The starting design was an 87-residue minibinder that laid two helices against a bacterial plasmid maintenance system killer protein.

Target sequence: MHPQQQEEHTWFAKTKGGEWAEAIWHGYAIKKGFPQNLLDVARRKIVMIDAATELRLLKNPPGNHLEKLRGDRTGQYSVRINDQWRACFVWKGGERPYVHSVEIVDYHS

Starting binder sequence: SKEESKRKLRDAGYAIIKQAKNMPAEDQQVVFNIQEELSDQINAALENPDEDEKLIPVAKKAIEKLSKFPELKELVEEKKKALKELQ

Modelled complex:
Amino acid sequence: MHPQQQEEHTWFAKTKGGEWAEAIWHGYAIKKGFPQNLLDVARRKIVMIDAATELRLLKNPPGNHLEKLRGDRTGQYSVRINDQWRACFVWKGGERPYVHSVEIVDYHS
Amino acid sequence: SKEESKRKLRDAGYAIIKQAKNMPAEDQQVVFNIQEELSDQINAALENPDEDEKLIPVAKKAIEKLSKFPELKELVEEKKKALKELQ
């Protein structure tokens, strides 16, 4: 018997932060809610999350401040965009690691 | 313009990071580190043209290091062209 397919996840989270991440990835306009001066940095981080074949590769650029998250975001990691904004994602390890639920998150509070 | 040349230099960086997906992990590590340092200096120069003089040697060194990766040859040539336009 073949295993059932794993829980389906989308690359971008189904949240406002996921909508921002998707727009940034594709170069679409973001009309409000995300600072325009951060678009380049955010895009670099999202592109790097997509490109990394191992989680540790996201740790090496020290400006990333790779962090394993806790609480409501247990199972997620973040990389820094600036002091207030992060790109968050789920990293699934194992023999064939993959990323899902990428989103921009406001750490304002 | 100088601002357009800086944007071209930045945009080639996105492509370089994307292309690194096809490279071995140790090479990805080198490329990520080089490109992050260069990109930070590009952003500084986009915000303040007085930083243009600091950008040029950083970009030259980054291009020299990236030239060692044949997978990046065309993208490195794009960076070289953009840097020449800036000077």
């Amino acid at each position: 018997m073949h295993p059932q397919q794993q829980e389906e996840h989308t690359w971008f989270a189904k949240t406002k932060g996921g909508e921002w991440a998707e727009a940034i990835w594709h170069g679409y306009a973001i009309k409000k809610g995300f600072p325009q001066n951060l678009l380049d940095v955010a895009r670099r981080k999202i592109v790097m999350i997509d490109a990394a074949t191992e989680l540790r590769l996201l740790k090496n650029p020290p400006g990333n401040h790779l962090e394993k998250l806790r609480g409501d975001r247990t199972g997620q990691y973040s990389v820094r965009i600036n002091d207030q904004w992060r790109a968050c994602f789920v990293w699934k390890g194992g023999e064939r690691p993959y990323v899902h639920s990428v989103e921009i998150v406001d750490y304002h509070s | 313009s100088k601002e357009e040349s800086k944007r071209k230099l930045r945009d080639a960086g996105y492509a370089i990071i994307k292309q690194a997906k096809n490279m071995p992990a140790e090479d990805q590590q080198v490329v990520f580190n080089i490109q992050e340092e260069l990109s930070d200096q590009i952003n500084a120069a986009l915000e303040n043209p007085d930083e243009d003089e600091k950008l040029i040697p950083v970009a030259k060194k980054a291009i020299e290091k990236l030239s060692k990766f044949p997978e990046l040859k065309e993208l490195v040539e794009e960076k070289k062209k953009a840097l020449k336009e800036l000077q």

From binder helix 1, R10, Y14, I17, K18 and K21 followed the target surface from D40 to A51. From helix 2, F32 rested among the target's M48, A51, A52 and L57, with Q28 and Q29 making hydrogen bonds nearby. The binder's E36 and D40 formed salt bridges with target R44, and E36 also reached target K45. All structures here were modeled, and every statement about binding is a prediction drawn from a computed interface rather than a measurement.

## Mutant 1: Y14R

Binder Y14 lay against target D40, R43 and R44 and hydrogen-bonded to that aspartate. Its replacement with arginine was strongly disfavored by the calculation. R14 formed a salt bridge with target D40, but lost contact with R44 and brought a positive charge close to R43. Repulsion and lost packing probably outweighed the new ion pair.

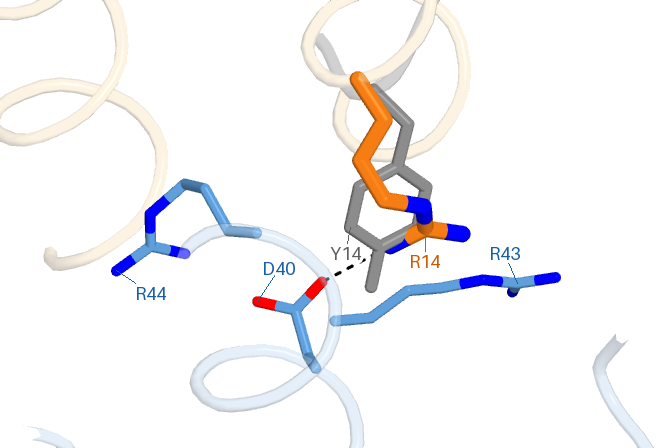
Y14R beside target D40, R43 and R44, with the old side chain gray, the new one orange and target residues blue. Dashes in these pictures mark polar contacts in a single prediction; the discussion ignores those that don't recur across predictions.

## Mutant 2: E36R

This mutation reversed the charge of binder E36, which paired with target R44 and K45 and touched M48 and P61. By the model, the mutant was far less likely to bind. It could not be placed reliably on the target, plausibly because arginine would face two positive side chains.

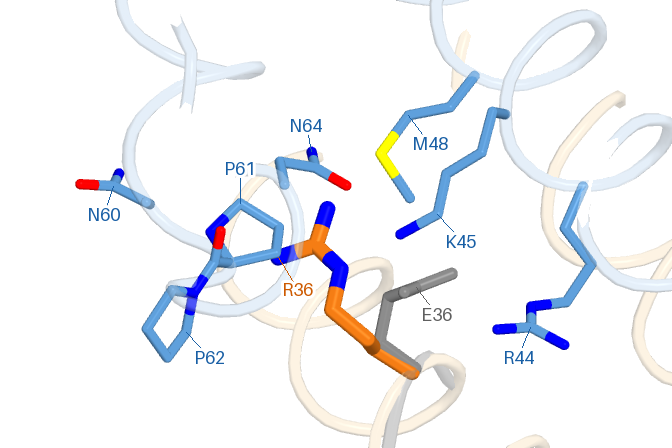
E36R overlaid on the parent's pose, near target R44, K45, M48 and P61.

## Mutant 3: S39T

Binder S39 rested against target R44, and threonine added a methyl group there. The predicted effect was strongly negative. T39 still touched R44, and binder Y14 gained a hydrogen bond to the backbone of target D40, so the contacts do not explain the result. A beta-branched side chain may have suited this helical site poorly.

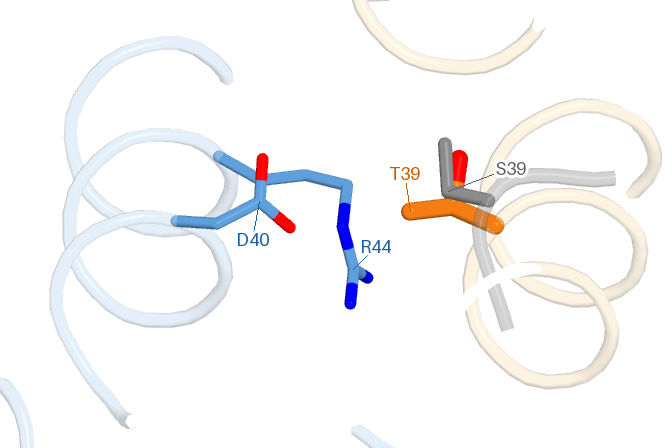
S39T with target D40 and R44.

## Mutant 4: K21E and E36Q

Binder K21 formed a salt bridge with target D50 and touched A51, while binder E36 paired with target R44 and K45. Reversing the first charge and neutralizing the second was expected to hurt greatly. No dependable arrangement of the complex emerged. The loss of charge pairing at both sites was a likely cause, though their shares could not be separated.

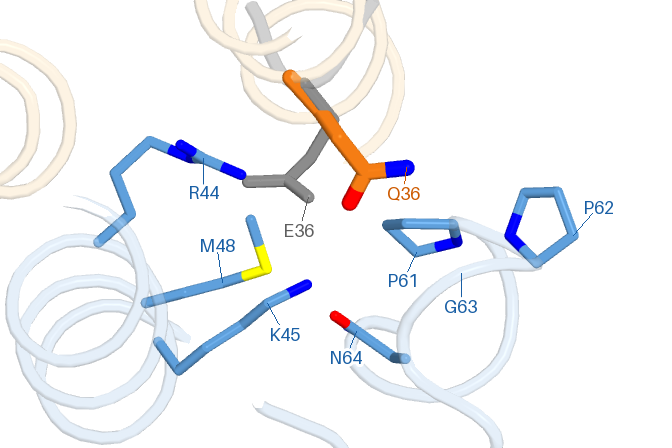
E36Q overlaid on the parent's pose, near target R44, K45, M48 and P61.

## Mutant 5: K21H and A25H

Histidines replaced binder K21, the partner of target D50, and binder A25, which only grazed target E54, R56 and L57. The calculation strongly disfavored the pair and left the binder's placement uncertain. Histidine, shorter than lysine and mostly neutral, may have failed to keep the salt bridge, and a ring at position 25 may have crowded the target.

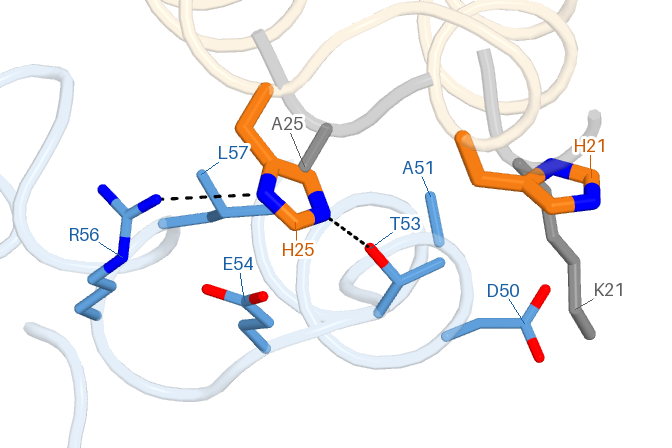
K21H and A25H with target D50, A51, E54, R56 and L57.

## Mutant 6: F32R

Arginine took the place of binder F32, whose ring sat among target M48, A51, A52 and L57. This made binding much less likely, by the model. R32 hydrogen-bonded to the backbone of L57 but packed only against M48, and the salt bridge from binder K21 to target D50 disappeared. A charged group was probably a poor substitute for a ring on this nonpolar patch.

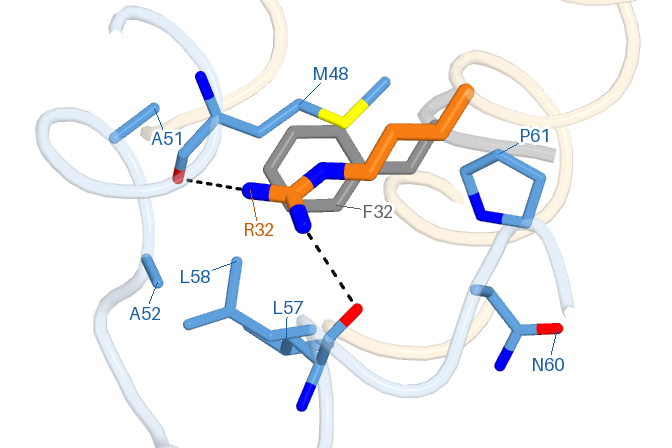
F32R among target M48, A51, A52 and L57.

## Mutant 7: E36Y

Binder E36, the acidic partner of target R44 and K45, became tyrosine. The predicted effect was large and negative. Y36 lay against target R44, P61 and G63 but formed neither salt bridge, suggesting that aromatic packing could not stand in for negative charge here.

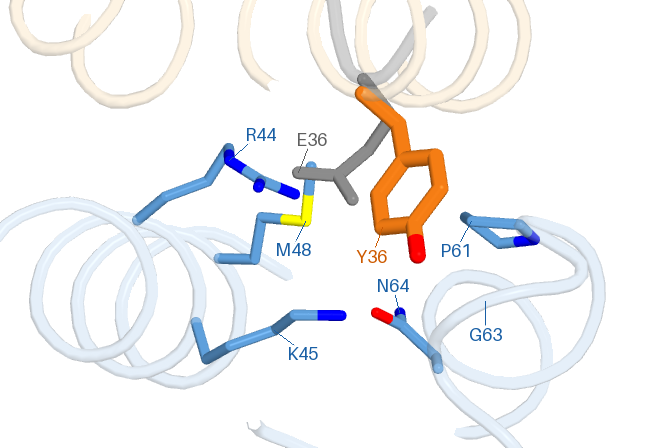
E36Y with target R44, K45, P61 and G63.

## Mutant 8: F32I and N33Y

Binder F32 covered the target's nonpolar patch, whereas binder N33 only brushed target N60 and P61. Changing them to isoleucine and tyrosine was expected to hurt. I32 reached only target M48, Y33 stayed peripheral, and binder K21 lost its salt bridge to target D50. Reduced coverage of the patch was a plausible cause, as with F32R, although N33Y may have contributed.

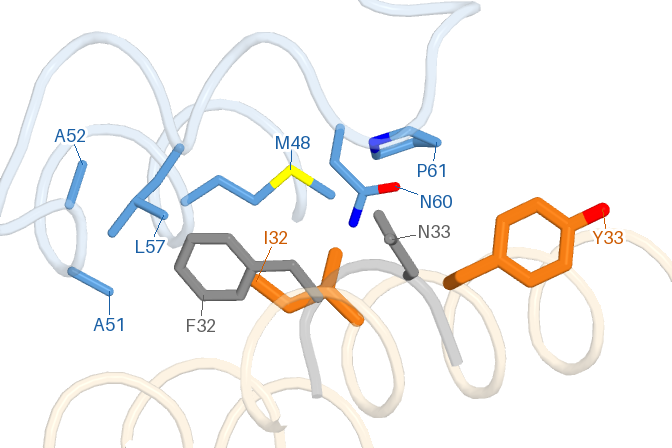
F32I and N33Y with target M48, A51, L57, N60 and P61.

## Mutant 9: Y14F and N43V

Binder Y14 and N43 each hydrogen-bonded to target D40, and these mutations removed both polar groups. The calculation favored the mutant, which became the new parent. F14 kept the ring against target R43 and R44, while binder V43 lightly touched target D40 and V41. The two hydrogen bonds were apparently dispensable, perhaps because exposed polar groups can bond about as well with water. Neither mutation could be credited alone.

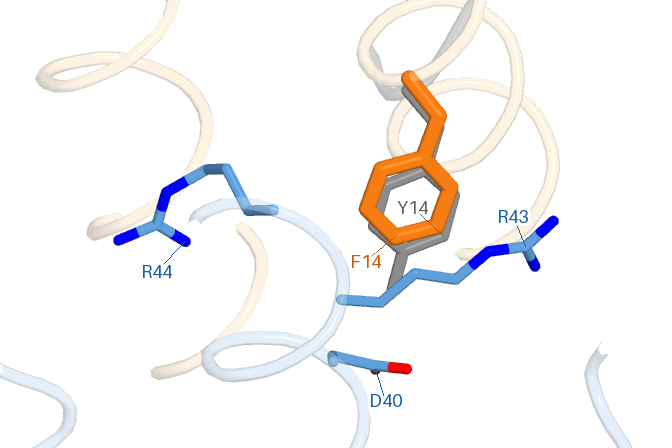
Y14F with target D40, R43 and R44.

## Mutant 10: F14Q and Q28H

In the new parent, binder F14 lay against target R43 and R44, and binder Q28 hydrogen-bonded to the backbone of target T53 and touched L57. With glutamine at 14 and histidine at 28, the design was less likely to bind, by the model. Q14 hydrogen-bonded to R43 but lost R44, and H28 touched T53 and L57 without the backbone bond. Binder Q29 also lost its hydrogen bond to target N60. Any of these losses could have mattered.

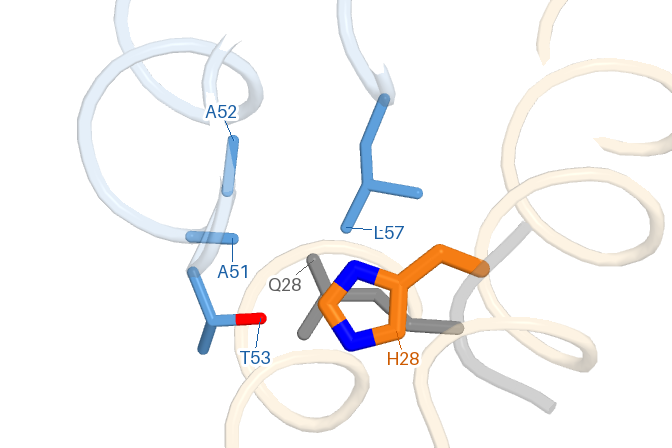
Q28H with target A51, A52, T53 and L57.

## Mutant 11: I17S and Q28Y

Serine replaced binder I17, which nestled against target R44, V47 and M48, and tyrosine replaced binder Q28, the partner of the target's T53 backbone. Together they were expected to hurt severely. S17 scarcely reached the target, and Y28 bonded to the backbone of target A51 instead. Lost nonpolar packing and a relocated hydrogen bond may both have played a part.

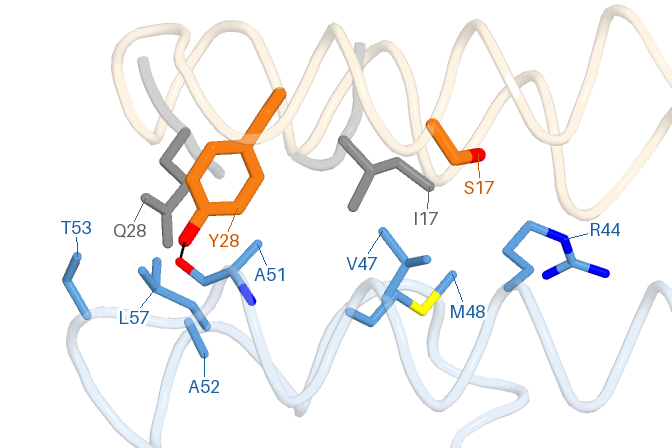
Q28Y and I17S with target R44, V47, M48, A51 and T53.

## Mutant 12: Q28D

Here binder Q28 alone was changed, placing aspartate where glutamine had contacted target T53 and L57. The predicted effect was sharply negative, and the model found no trustworthy pose. Aspartate is shorter and lacks glutamine's side-chain hydrogen-bond donor, so it probably could not preserve the link to the target backbone.

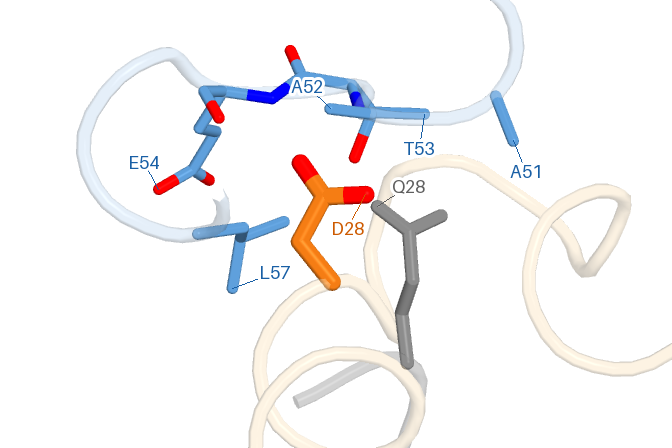
Q28D overlaid on the parent's pose, near target T53, E54 and L57.

## Mutant 13: E36L and S39W

Binder E36 paired with target R44 and K45, and binder S39 also touched R44. Substituting leucine and tryptophan was heavily disfavored by the calculation. The binding geometry was left unresolved. Leucine removed the negative charge and tryptophan may have crowded the arginine, but this mutant could not distinguish the two effects.

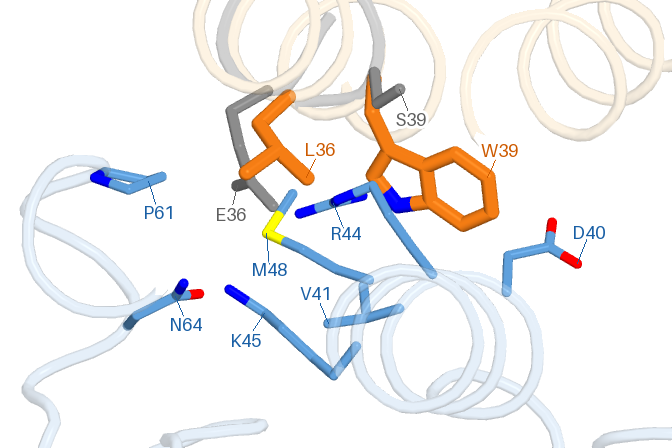
E36L and S39W overlaid on the parent's pose, near target V41, R44, K45 and M48.

## Mutant 14: F14E and E36D

Glutamate replaced the binder's F14 ring beside target R43 and R44, while binder E36, paired with target R44 and K45, was shortened to aspartate. The predicted effect was about neutral, and the parent was retained. D36 kept both salt bridges and touched target M48 and P61, while E14 paired with target R43 and touched V47. Charge seemed to matter more than length at position 36, and the new ion pair may have offset the lost ring, although opposing effects of the two mutations could also have canceled.

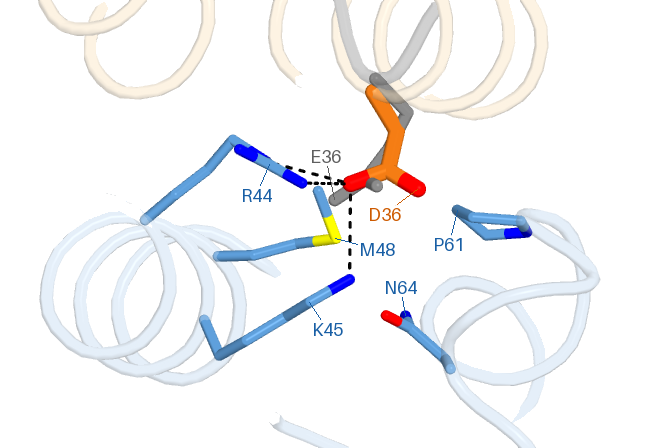
E36D with target R44, K45, M48 and P61.

## Mutant 15: E36L

Leucine again replaced binder E36 opposite target R44 and K45, this time with binder S39 intact. By the model, binding became far less likely, and no reliable pose was obtained. E36L thus did not need S39W to produce a large penalty, most likely because leucine cannot form salt bridges.

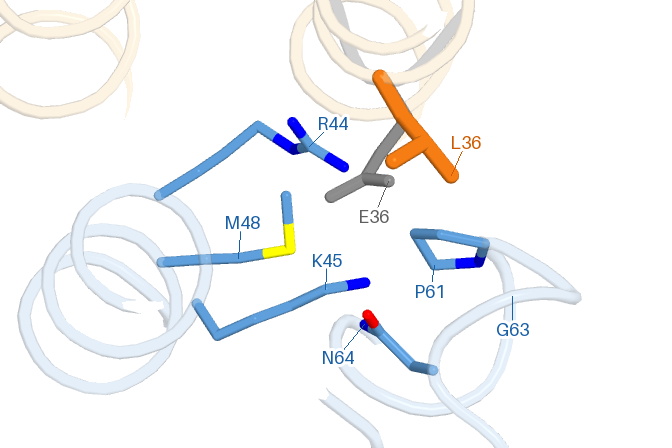
E36L overlaid on the parent's pose, near target R44, K45, M48 and P61.

## Mutant 16: S39G

Glycine removed the side chain of binder S39, which had leaned on target R44. The mutation was expected to help, and it joined Y14F and N43V in the parent. The backbone of G39 now hydrogen-bonded to R44. Glycine usually destabilizes a helix, but here it may have let the arginine approach the main chain. A need for room would also fit the result for the bulkier threonine.

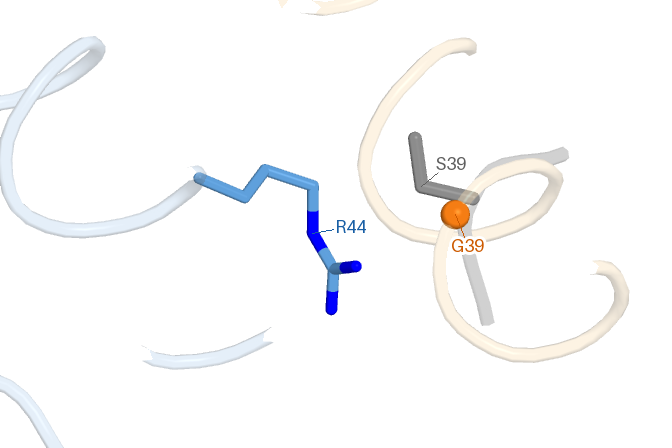
S39G with target R44.

## Mutant 17: L46A

Binder L46, which made only glancing contact with target D40, was trimmed to alanine. The calculation was essentially indifferent, and the mutation was not carried forward. A46 had no persistent target contact, and binder V43 lost its packing against target V41. This edge of the interface probably contributed little.

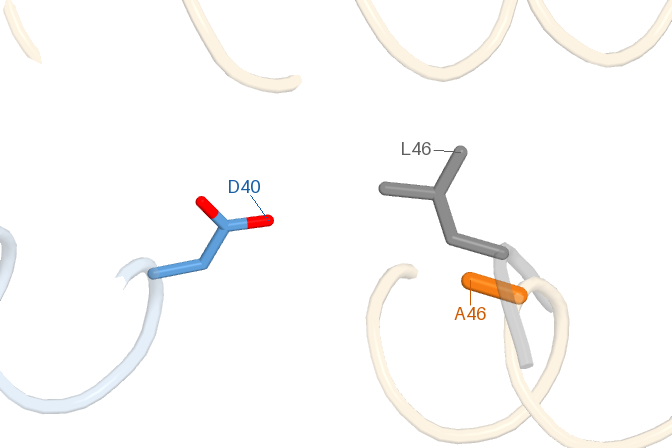
L46A with target D40.

## Mutant 18: K21L

Binder K21 touched target A51 and held D50 through both a salt bridge and a hydrogen bond to its backbone. Exchanging it for leucine had a strongly negative predicted effect. L21 kept only the A51 contact, while binder I17 lost target M48 and binder K18 lost target W25 and V47. New contacts from binder N33 to target P61 and binder E47 to target N37 did not compensate. The lysine probably helped to seat this part of helix 1.

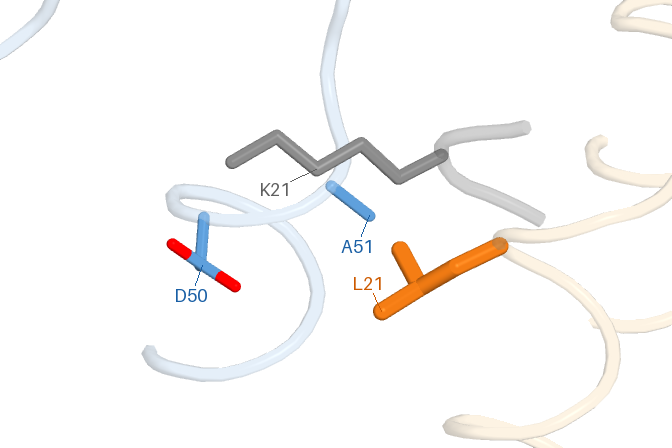
K21L with target D50 and A51.

## What the target wants from a binder

The best design was mutant 16, carrying Y14F, S39G and N43V. Its interface was modeled with confidence, and it was predicted to be far more likely to bind than the starting design.

Final binder sequence: SKEESKRKLRDAGFAIIKQAKNMPAEDQQVVFNIQEELGDQIVAALENPDEDEKLIPVAKKAIEKLSKFPELKELVEEKKKALKELQ

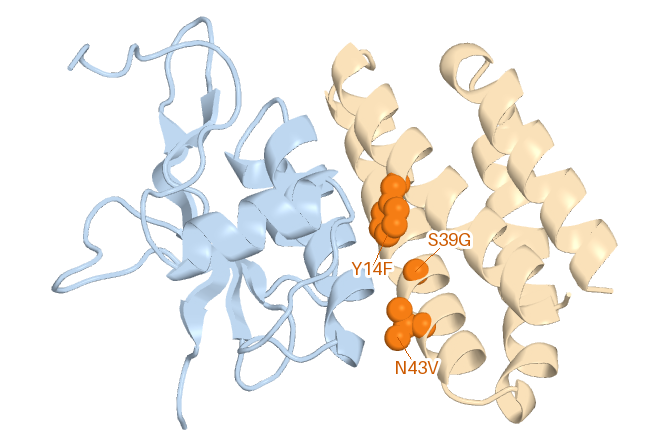
The final complex, with the target pale blue, the binder pale orange and the side chains that differ from the start as orange spheres.

The predictions favored a nonpolar center flanked by matched charges. At the center, binder F32 covered target M48, A51, A52 and L57, and binder I17 lay against target V47 and M48. On the flanks, the model preferred an acidic residue at binder position 36 for target R44 and K45, lysine at 21 for target D50, and glutamine at 28 for the backbone of target T53. Glycine was favored at binder position 39, as was the combination of phenylalanine at 14 and valine at 43. Binder R10 and D40 supplied further salt bridges, but their importance was not tested.

The calculations argued against removing the charge at binder position 21 or 36, placing arginine at 14 or 32, putting aspartate at 28, or adding bulk at 39. Smaller residues at 17 and 32 and rings at 28 were also disfavored, though only in double mutants. A new hydrogen bond or salt bridge was generally not enough to improve predicted binding when it came at the cost of existing packing.